Researcher: The target is 4-hydroxyphenylacetate 3-monooxygenase, reductase component, and the binder is a small helical protein.
Target sequence: MSSRHTEVASEFRNALRGMAASVTIITTADGFGRSGMVATAVMSVSMEPPSLVIAVNKSASIHPRISARGSFCVNILSEWEETIASGFASAKGEGRFAYGAWASRTVDASHYGMPHLVTAEAAIFCKTSAVYDAHGTHSLFVGEVIHVERSGAFSPLTYCNGRYGTFNDDHVRTAHTVS
Starting binder sequence: MSKWEIFEKLYRIRKRLMDFKAKHGLGPEAYERIRKLMNEFNASDDPEEQARILDEMEAAVDQIIAEHEAANQ

Here is the predicted structure of the unmutated complex.
Amino acid sequence: MSSRHTEVASEFRNALRGMAASVTIITTADGFGRSGMVATAVMSVSMEPPSLVIAVNKSASIHPRISARGSFCVNILSEWEETIASGFASAKGEGRFAYGAWASRTVDASHYGMPHLVTAEAAIFCKTSAVYDAHGTHSLFVGEVIHVERSGAFSPLTYCNGRYGTFNDDHVRTAHTVS
Amino acid sequence: MSKWEIFEKLYRIRKRLMDFKAKHGLGPEAYERIRKLMNEFNASDDPEEQARILDEMEAAVDQIIAEHEAANQ
Repeated sequence: MSSRHTEVASEFRNALRGMAASVTIITTADGFGRSGMVATAVMSVSMEPPSLVIAVNKSASIHPRISARGSFCVNILSEWEETIASGFASAKGEGRFAYGAWASRTVDASHYGMPHLVTAEAAIFCKTSAVYDAHGTHSLFVGEVIHVERSGAFSPLTYCNGRYGTFNDDHVRTAHTVS
Repeated sequence: MSKWEIFEKLYRIRKRLMDFKAKHGLGPEAYERIRKLMNEFNASDDPEEQARILDEMEAAVDQIIAEHEAANQ
């Protein structure tokens, strides 16, 4: 066992603290109920077809549920929803869904609608189009986007350096005429 | 009040707040006041409690806007 591997892993972890990310909740459902996880490992892939990728630890309770159903929703949280993120992360099973207002949408042939957060910045409904193994510990689910619901705002909840935060454009010159 | 009426009211309050914030910003005290109310709302699953928090939130947003208008008379 090399102290250099431990040192690199530590430095990588430290570097990642500075990588600001939007906070999401990934959701799915089946005959055993609703399942979800708070996640920042979401990346767009393509616009043709519209697609994204999520990274899910195989030990996460949602992992077998997404695999079996073949669809999921990515819920981008707004800056006002840190309590939904923290409550969802700390609770278990159906108890997670006590945090926030969750609706159900028919998105495929399943009897079970797809849970989505009504107040999210956006809810992105996906059909799994590919799955890749990463180190035997994680799966990368490529999702083809089949429907999007948006609030119309661009004020997401962010996560950086172990803290929830907001996007603040006071430090960036922008021609921002909103109404 | 139905679940949907509660969330429609939240959307309306949030839109008024975010329109104001985009135009004028939000001081740290005003921001924290709203953040606490949003956190209380999001932690509750009781419709009567949620409706009461929304009334407080609407009043807070009304006050923020009114104070800005008075300062710019």
Every structure and outcome we discuss is computed; no experiment has checked any of them. What happens with M18Q in helix 1 and I34L in helix 2?

Modeller: This variant scores above the starting design and becomes the best design so far. M18 packs against the target's W80, while Q18 sits against the target's A153 instead. L34 keeps the W80 contact that I34 makes. Elsewhere, the binder's L10 gains contact with T119 and R35 with W80. Perhaps W80 has enough other hydrophobic partners on the binder to spare M18, though the two changes can't be separated.

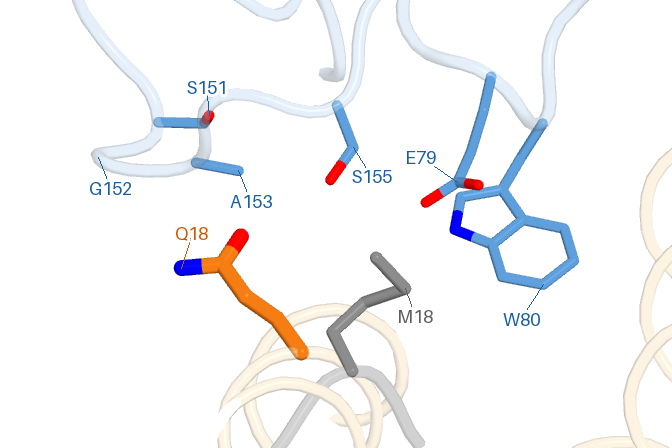
Close-up of M18Q, with the old side chain in gray, the new one in orange, and the target's E79, W80, S151, G152, A153 and S155 in blue. In every panel, a dashed line is a polar contact in that particular model; some don't hold up in repeat predictions, and the text doesn't count them.

Researcher: Next, L26Y in the loop after helix 1, together with N42F in helix 2?

Modeller: It scores far below the best design so far, which stays in place. L26 packs on the target's W80. N42 hydrogen-bonds through its side chain to the backbone of W80, pairs backbone to backbone with G100, and packs on T83 and I84. The variant has no reliable predicted pose, so its new contacts can't be read. One likely problem is that F42's side chain can't form the hydrogen bond N42 makes.

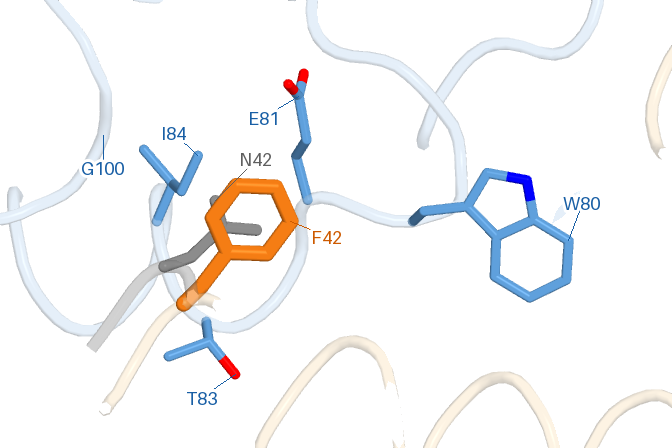
Close-up of N42F beside the target's W80, E81, T83, I84 and G100.

Researcher: What about R14S in helix 1, M38V in helix 2 and D45W in the loop that follows it?

Modeller: Binding is predicted to diminish sharply, so the best design so far is unchanged. R14 forms a salt bridge with the target's E81, hydrogen-bonds to S78 and to the backbone of T119, and packs on W80 and T119. S14 keeps only a faint touch on T119, probably because it is short and uncharged. V38 still packs on W80, and W45 finds no steady partner. R35 and N42 also lose contacts with W80, so R14S may not be the only cause.

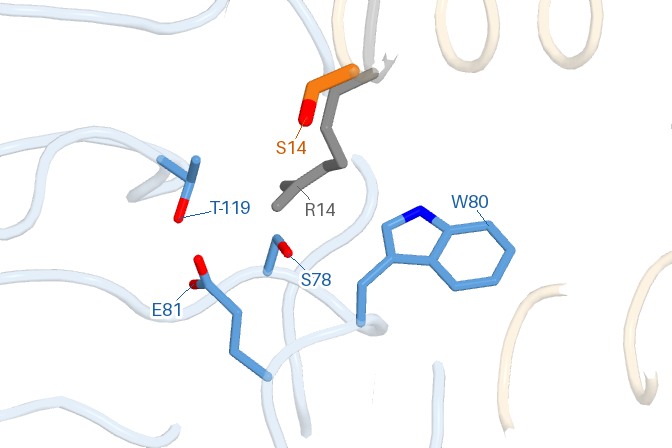
Close-up of R14S beside the target's S78, W80, E81 and T119.

Researcher: And F7V and I13V in helix 1, with N42H in helix 2?

Modeller: This variant scores above the best design so far and replaces it. V7 keeps F7's contact with the target's A101 but gives up V118. Position 13 touches nothing on the target either way. H42 still packs on T83 and I84, without N42's hydrogen bonds to W80 and G100. Meanwhile Q18 gains hydrogen bonds to W80 and S155, which may offset those losses. R14 no longer hydrogen-bonds to S78, but its salt bridge with E81 remains.

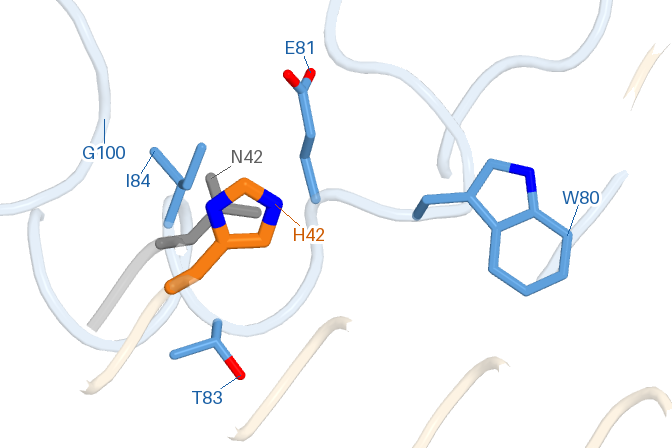
Close-up of N42H beside the target's W80, E81, T83, I84 and G100.

Researcher: Now Q18H in helix 1 and L26H in the loop?

Modeller: It falls far below the best design so far, which is kept. Q18 hydrogen-bonds to the target's E79, W80 and S155 and packs on W80, whereas L26 only grazes W80. With both histidines in place, the model settles on no dependable pose. Histidine is polar too, so lost polarity alone is a poor explanation; its ring may simply not fit where glutamine's flexible chain does.

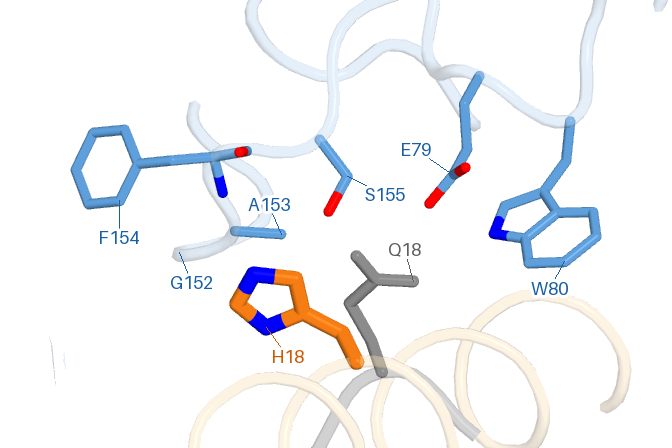
Close-up of Q18H beside the target's E79, W80, G152, A153, F154 and S155.

Researcher: What does W4F, near the start of helix 1, do alongside A43K at the end of helix 2?

Modeller: The variant scores below the best design so far and isn't carried forward. W4 packs on the target's V118, but F4 has no steady contact, perhaps because its side chain is smaller. K43 packs on T83, where A43 makes only slight contact. That gain evidently doesn't rescue the variant.

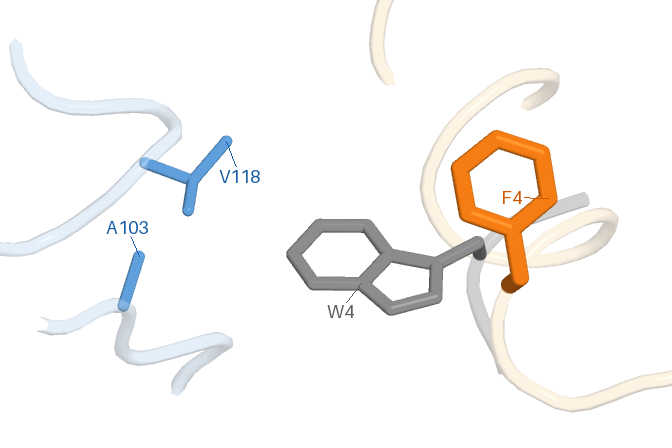
Close-up of W4F beside the target's A103 and V118.

Researcher: How about A22Q in helix 1 and M38K in helix 2?

Modeller: Binding is predicted to drop heavily, and the best design so far stands. A22 has no steady contact with the target, while M38 packs on W80. The variant yields no trustworthy pose. A plausible reason is that lysine's charge suits the hydrophobic packing around W80 less well than methionine does, but A22Q could contribute as well.

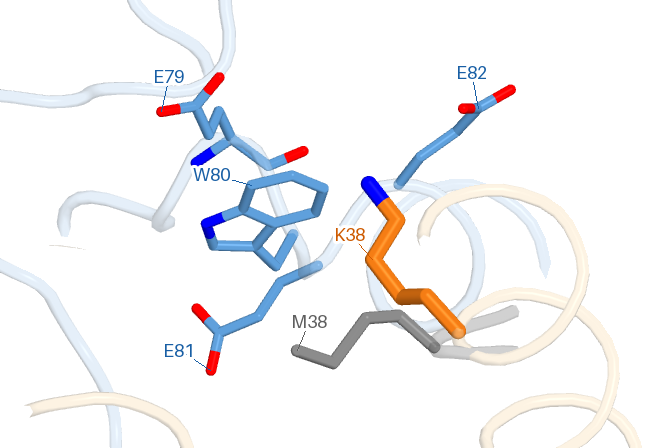
Close-up of M38K, laid onto the earlier design's pose, beside the target's E79, W80, E81 and E82.

Researcher: Then L10I, Q18Y and K23E, all in helix 1?

Modeller: This one scores far below the best design so far, which remains. Y18 hydrogen-bonds to the target's S78 and packs on W80, S151 and A153, but the hydrogen bonds Q18 makes to E79, W80 and S155 are gone. I10 packs on T119 more firmly than L10, and position 23 has no steady contact before or after. The whole pose shifts, and R14 loses its packing on W80. Tyrosine's bulk at position 18 may be what forces the shift.

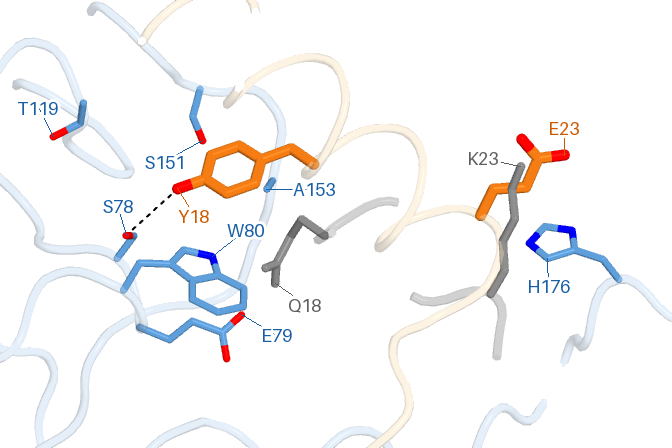
Close-up of Q18Y and K23E beside the target's S78, E79, W80, T119, S151, A153 and H176.

Researcher: What if H24Y at the end of helix 1 joins N39H in helix 2?

Modeller: It scores level with the best design so far, so nothing is carried forward. Position 24 has no steady contact in either version. N39 hydrogen-bonds to the target's T83 and packs on it; H39 keeps the hydrogen bond but not the packing. Both side chains are polar, which probably explains why the swap is tolerated.

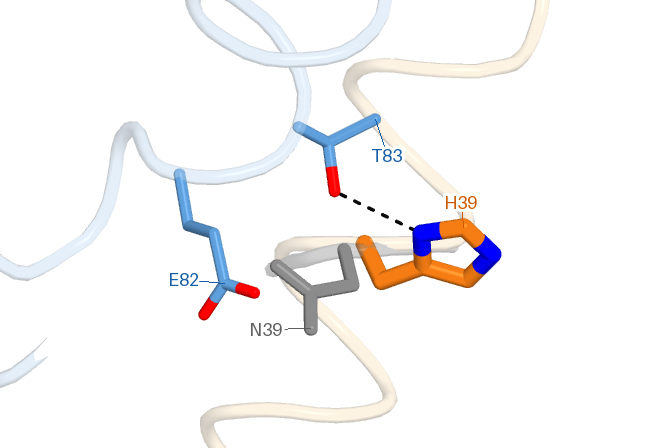
Close-up of N39H beside the target's E82 and T83.

Researcher: And L17I and K21A in helix 1, with L34F in helix 2?

Modeller: The prediction is a large loss of binding, and the best design so far stays put. I17 and F34 both still pack on the target's W80. K21, however, forms a salt bridge with E79, and uncharged A21 can't replace it. Q18 also loses its hydrogen bonds to W80 and S155. The missing charge is a reasonable suspect, though three changes arrive together.

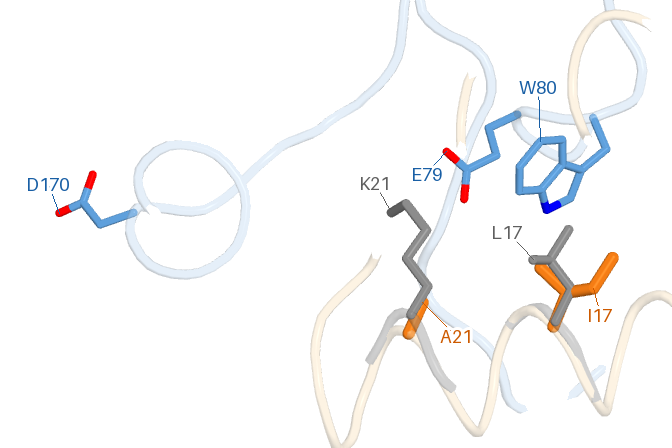
Close-up of K21A and L17I beside the target's E79, W80 and D170.

Researcher: Try R14W, K21F and A22V, again all in helix 1?

Modeller: That variant scores far below the best design so far, which is retained. R14 pairs with the target's E81 and K21 with E79, while A22 has no steady contact. No reliable pose emerges with the changes in place. Swapping two positive side chains for uncharged aromatic ones leaves both acidic residues without those partners, which probably hurts.

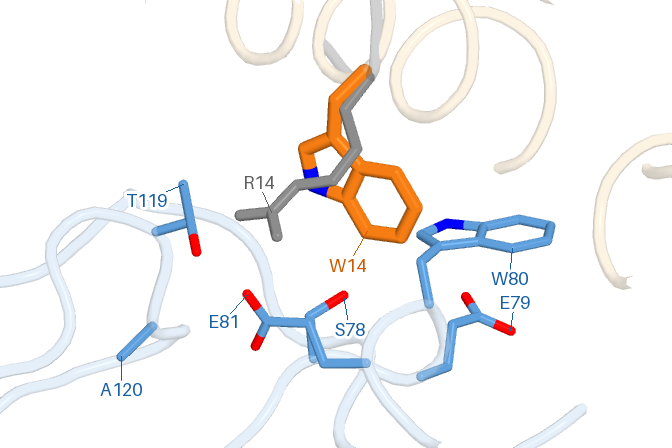
Close-up of R14W, laid onto the earlier design's pose, beside the target's S78, E79, W80, E81, T119 and A120.

Researcher: What comes of Y11H in helix 1 and A43N in helix 2?

Modeller: Binding is predicted to diminish greatly, so the best design so far holds. Y11 packs on the target's T119, and H11 has no steady contact. N43 packs on T83, a little more than A43 manages. The loss at position 11 may matter more, perhaps because histidine is smaller and more polar than tyrosine.

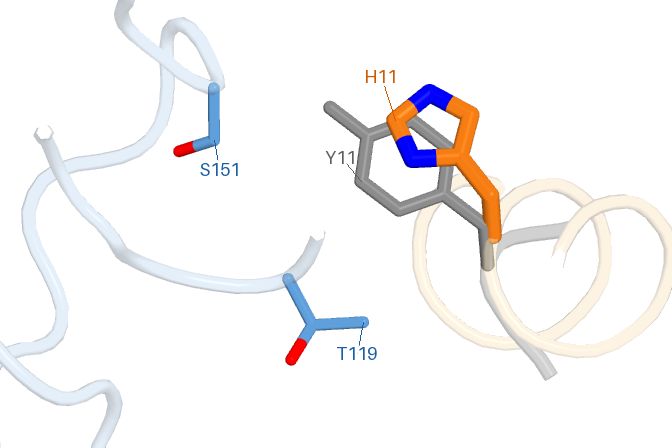
Close-up of Y11H beside the target's T119 and S151.

Researcher: Next, W4F and A22F in helix 1, plus R35H in helix 2?

Modeller: It lands far below the best design so far and is dropped. F4 again loses the contact with the target's V118. F22 gains one with R173, through packing and a hydrogen bond from its own backbone. R35's salt bridge with E82 becomes a hydrogen bond from H35, probably a weaker attraction if the histidine is uncharged. The blame can't be divided among the three.

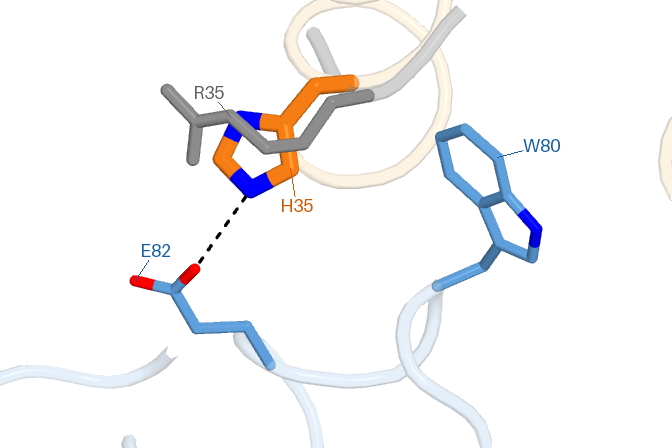
Close-up of R35H beside the target's W80 and E82.

Researcher: How does V7W in helix 1 fare with Y31N in helix 2?

Modeller: Poorly: the variant scores far below the best design so far, which continues. W7 packs on the target's G100 as well as A101, so it gains contact. Y31 hydrogen-bonds to E79 and packs on E79 and W80, whereas N31 merely brushes W80. Losing the aromatic ring there is a likely cost, though W7's bulk may add to it.

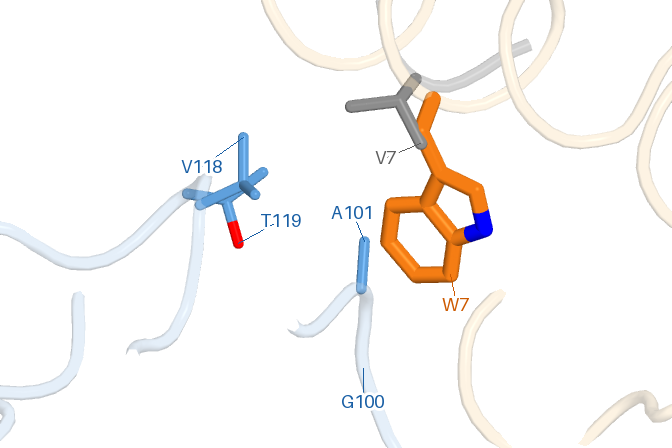
Close-up of V7W beside the target's G100, A101, V118 and T119.

Researcher: And Y11L in helix 1 with E67D in helix 3?

Modeller: This variant is predicted to boost binding and becomes the best design so far. L11 packs on the target's T119, just as Y11 does, and position 67 has no steady contact either way. The contacts therefore don't explain the gain.

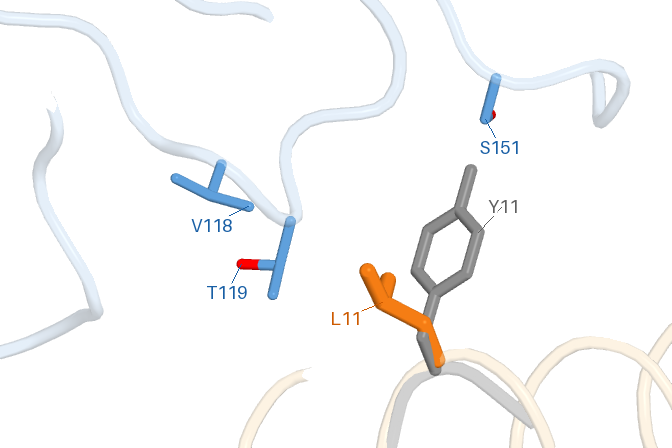
Close-up of Y11L beside the target's V118, T119 and S151.

Researcher: What about P28E and R35F, both in helix 2?

Modeller: It scores far below the best design so far, which is kept. Position 28 has no steady contact in either version. F35 packs on the target's W80 but gives up R35's salt bridge with E82, and N39 loses its packing on E82. The extra aromatic contact probably doesn't repay the lost charge pairing.

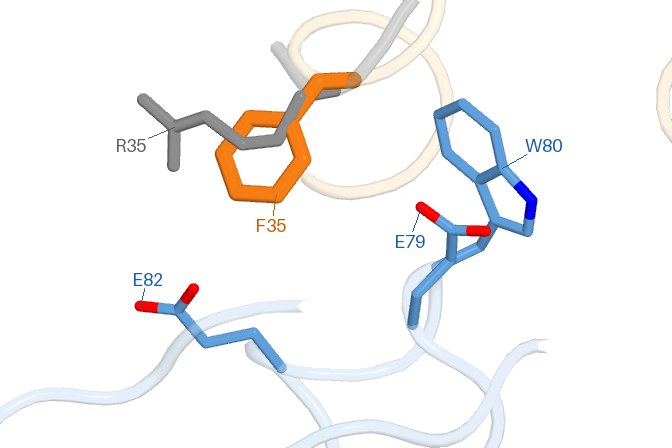
Close-up of R35F beside the target's E79, W80 and E82.

Researcher: Now L10Y in helix 1 with M38F in helix 2?

Modeller: The score is about even with the best design so far, so no change is adopted. Y10 hydrogen-bonds to the target's E81 and packs on T119, which L10 only grazes. F38 packs on W80 as M38 does. In exchange, Q18 swaps its hydrogen bonds to W80 and S155 for one to E121. Gains and losses may roughly cancel.

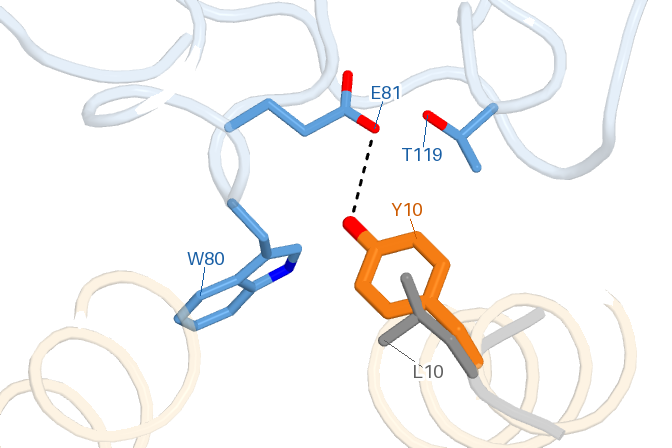
Close-up of L10Y beside the target's W80, E81 and T119.

Researcher: And L10Y with H68W in helix 3 instead?

Modeller: It scores below the best design so far, which is unchanged. Y10 makes the same new contacts with the target's E81 and T119, and Q18 again loses its hydrogen bonds to W80 and S155. W68 has no steady contact, so the contacts don't show whether it plays a part.

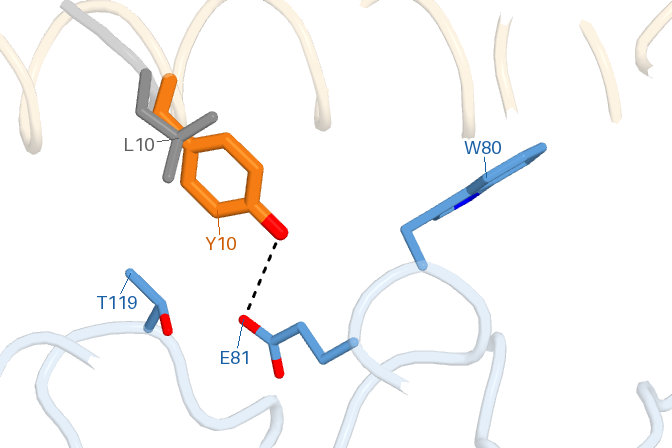
Close-up of L10Y, here combined with H68W, beside the target's W80, E81 and T119.

Researcher: Which design is the overall best?

Modeller: The variant with Y11L and E67D, which also carries F7V, I13V, M18Q, I34L and N42H. It scores far above the starting design.
Final binder sequence: MSKWEIVEKLLRVRKRLQDFKAKHGLGPEAYERLRKLMNEFHASDDPEEQARILDEMEAAVDQIIADHEAANQ

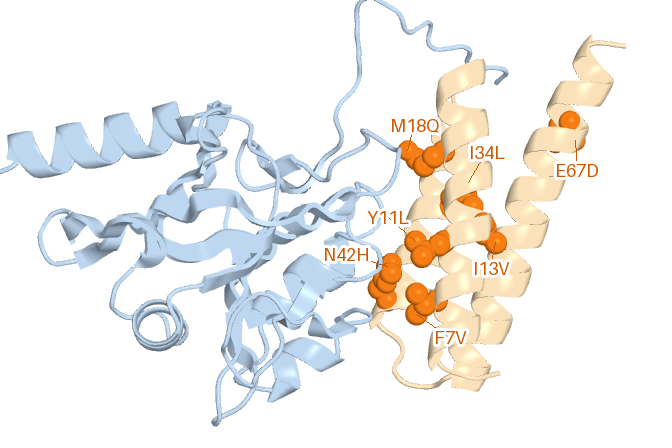
The whole final complex, with the target in pale blue, the binder in pale orange, and the side chains that differ from the start as orange spheres.

Researcher: So what does this target want from a binder?

Modeller: The predictions favor a hydrophobic cluster around the target's W80, ringed by positive charges. L17, L34 and M38 supply the packing, and Y31 adds an aromatic ring and a hydrogen bond to E79. Phenylalanine seems tolerable at position 38; lysine and valine appear only in variants that score far lower.

R14, K21 and R35 face E81, E79 and E82. Every variant that replaces one of them falls far behind, always with other changes present, so keeping all three positive is the safer choice.

Position 18 favors glutamine's flexible, polar chain over the rings of histidine or tyrosine. Position 7 seems to suit a small valine, and position 11 leucine rather than histidine. At position 42, histidine is accepted and phenylalanine looks risky, while position 39 takes asparagine or histidine.

Above all, new contacts don't guarantee a better score: W7, F22 and F35 each gain some in variants that fall far behind.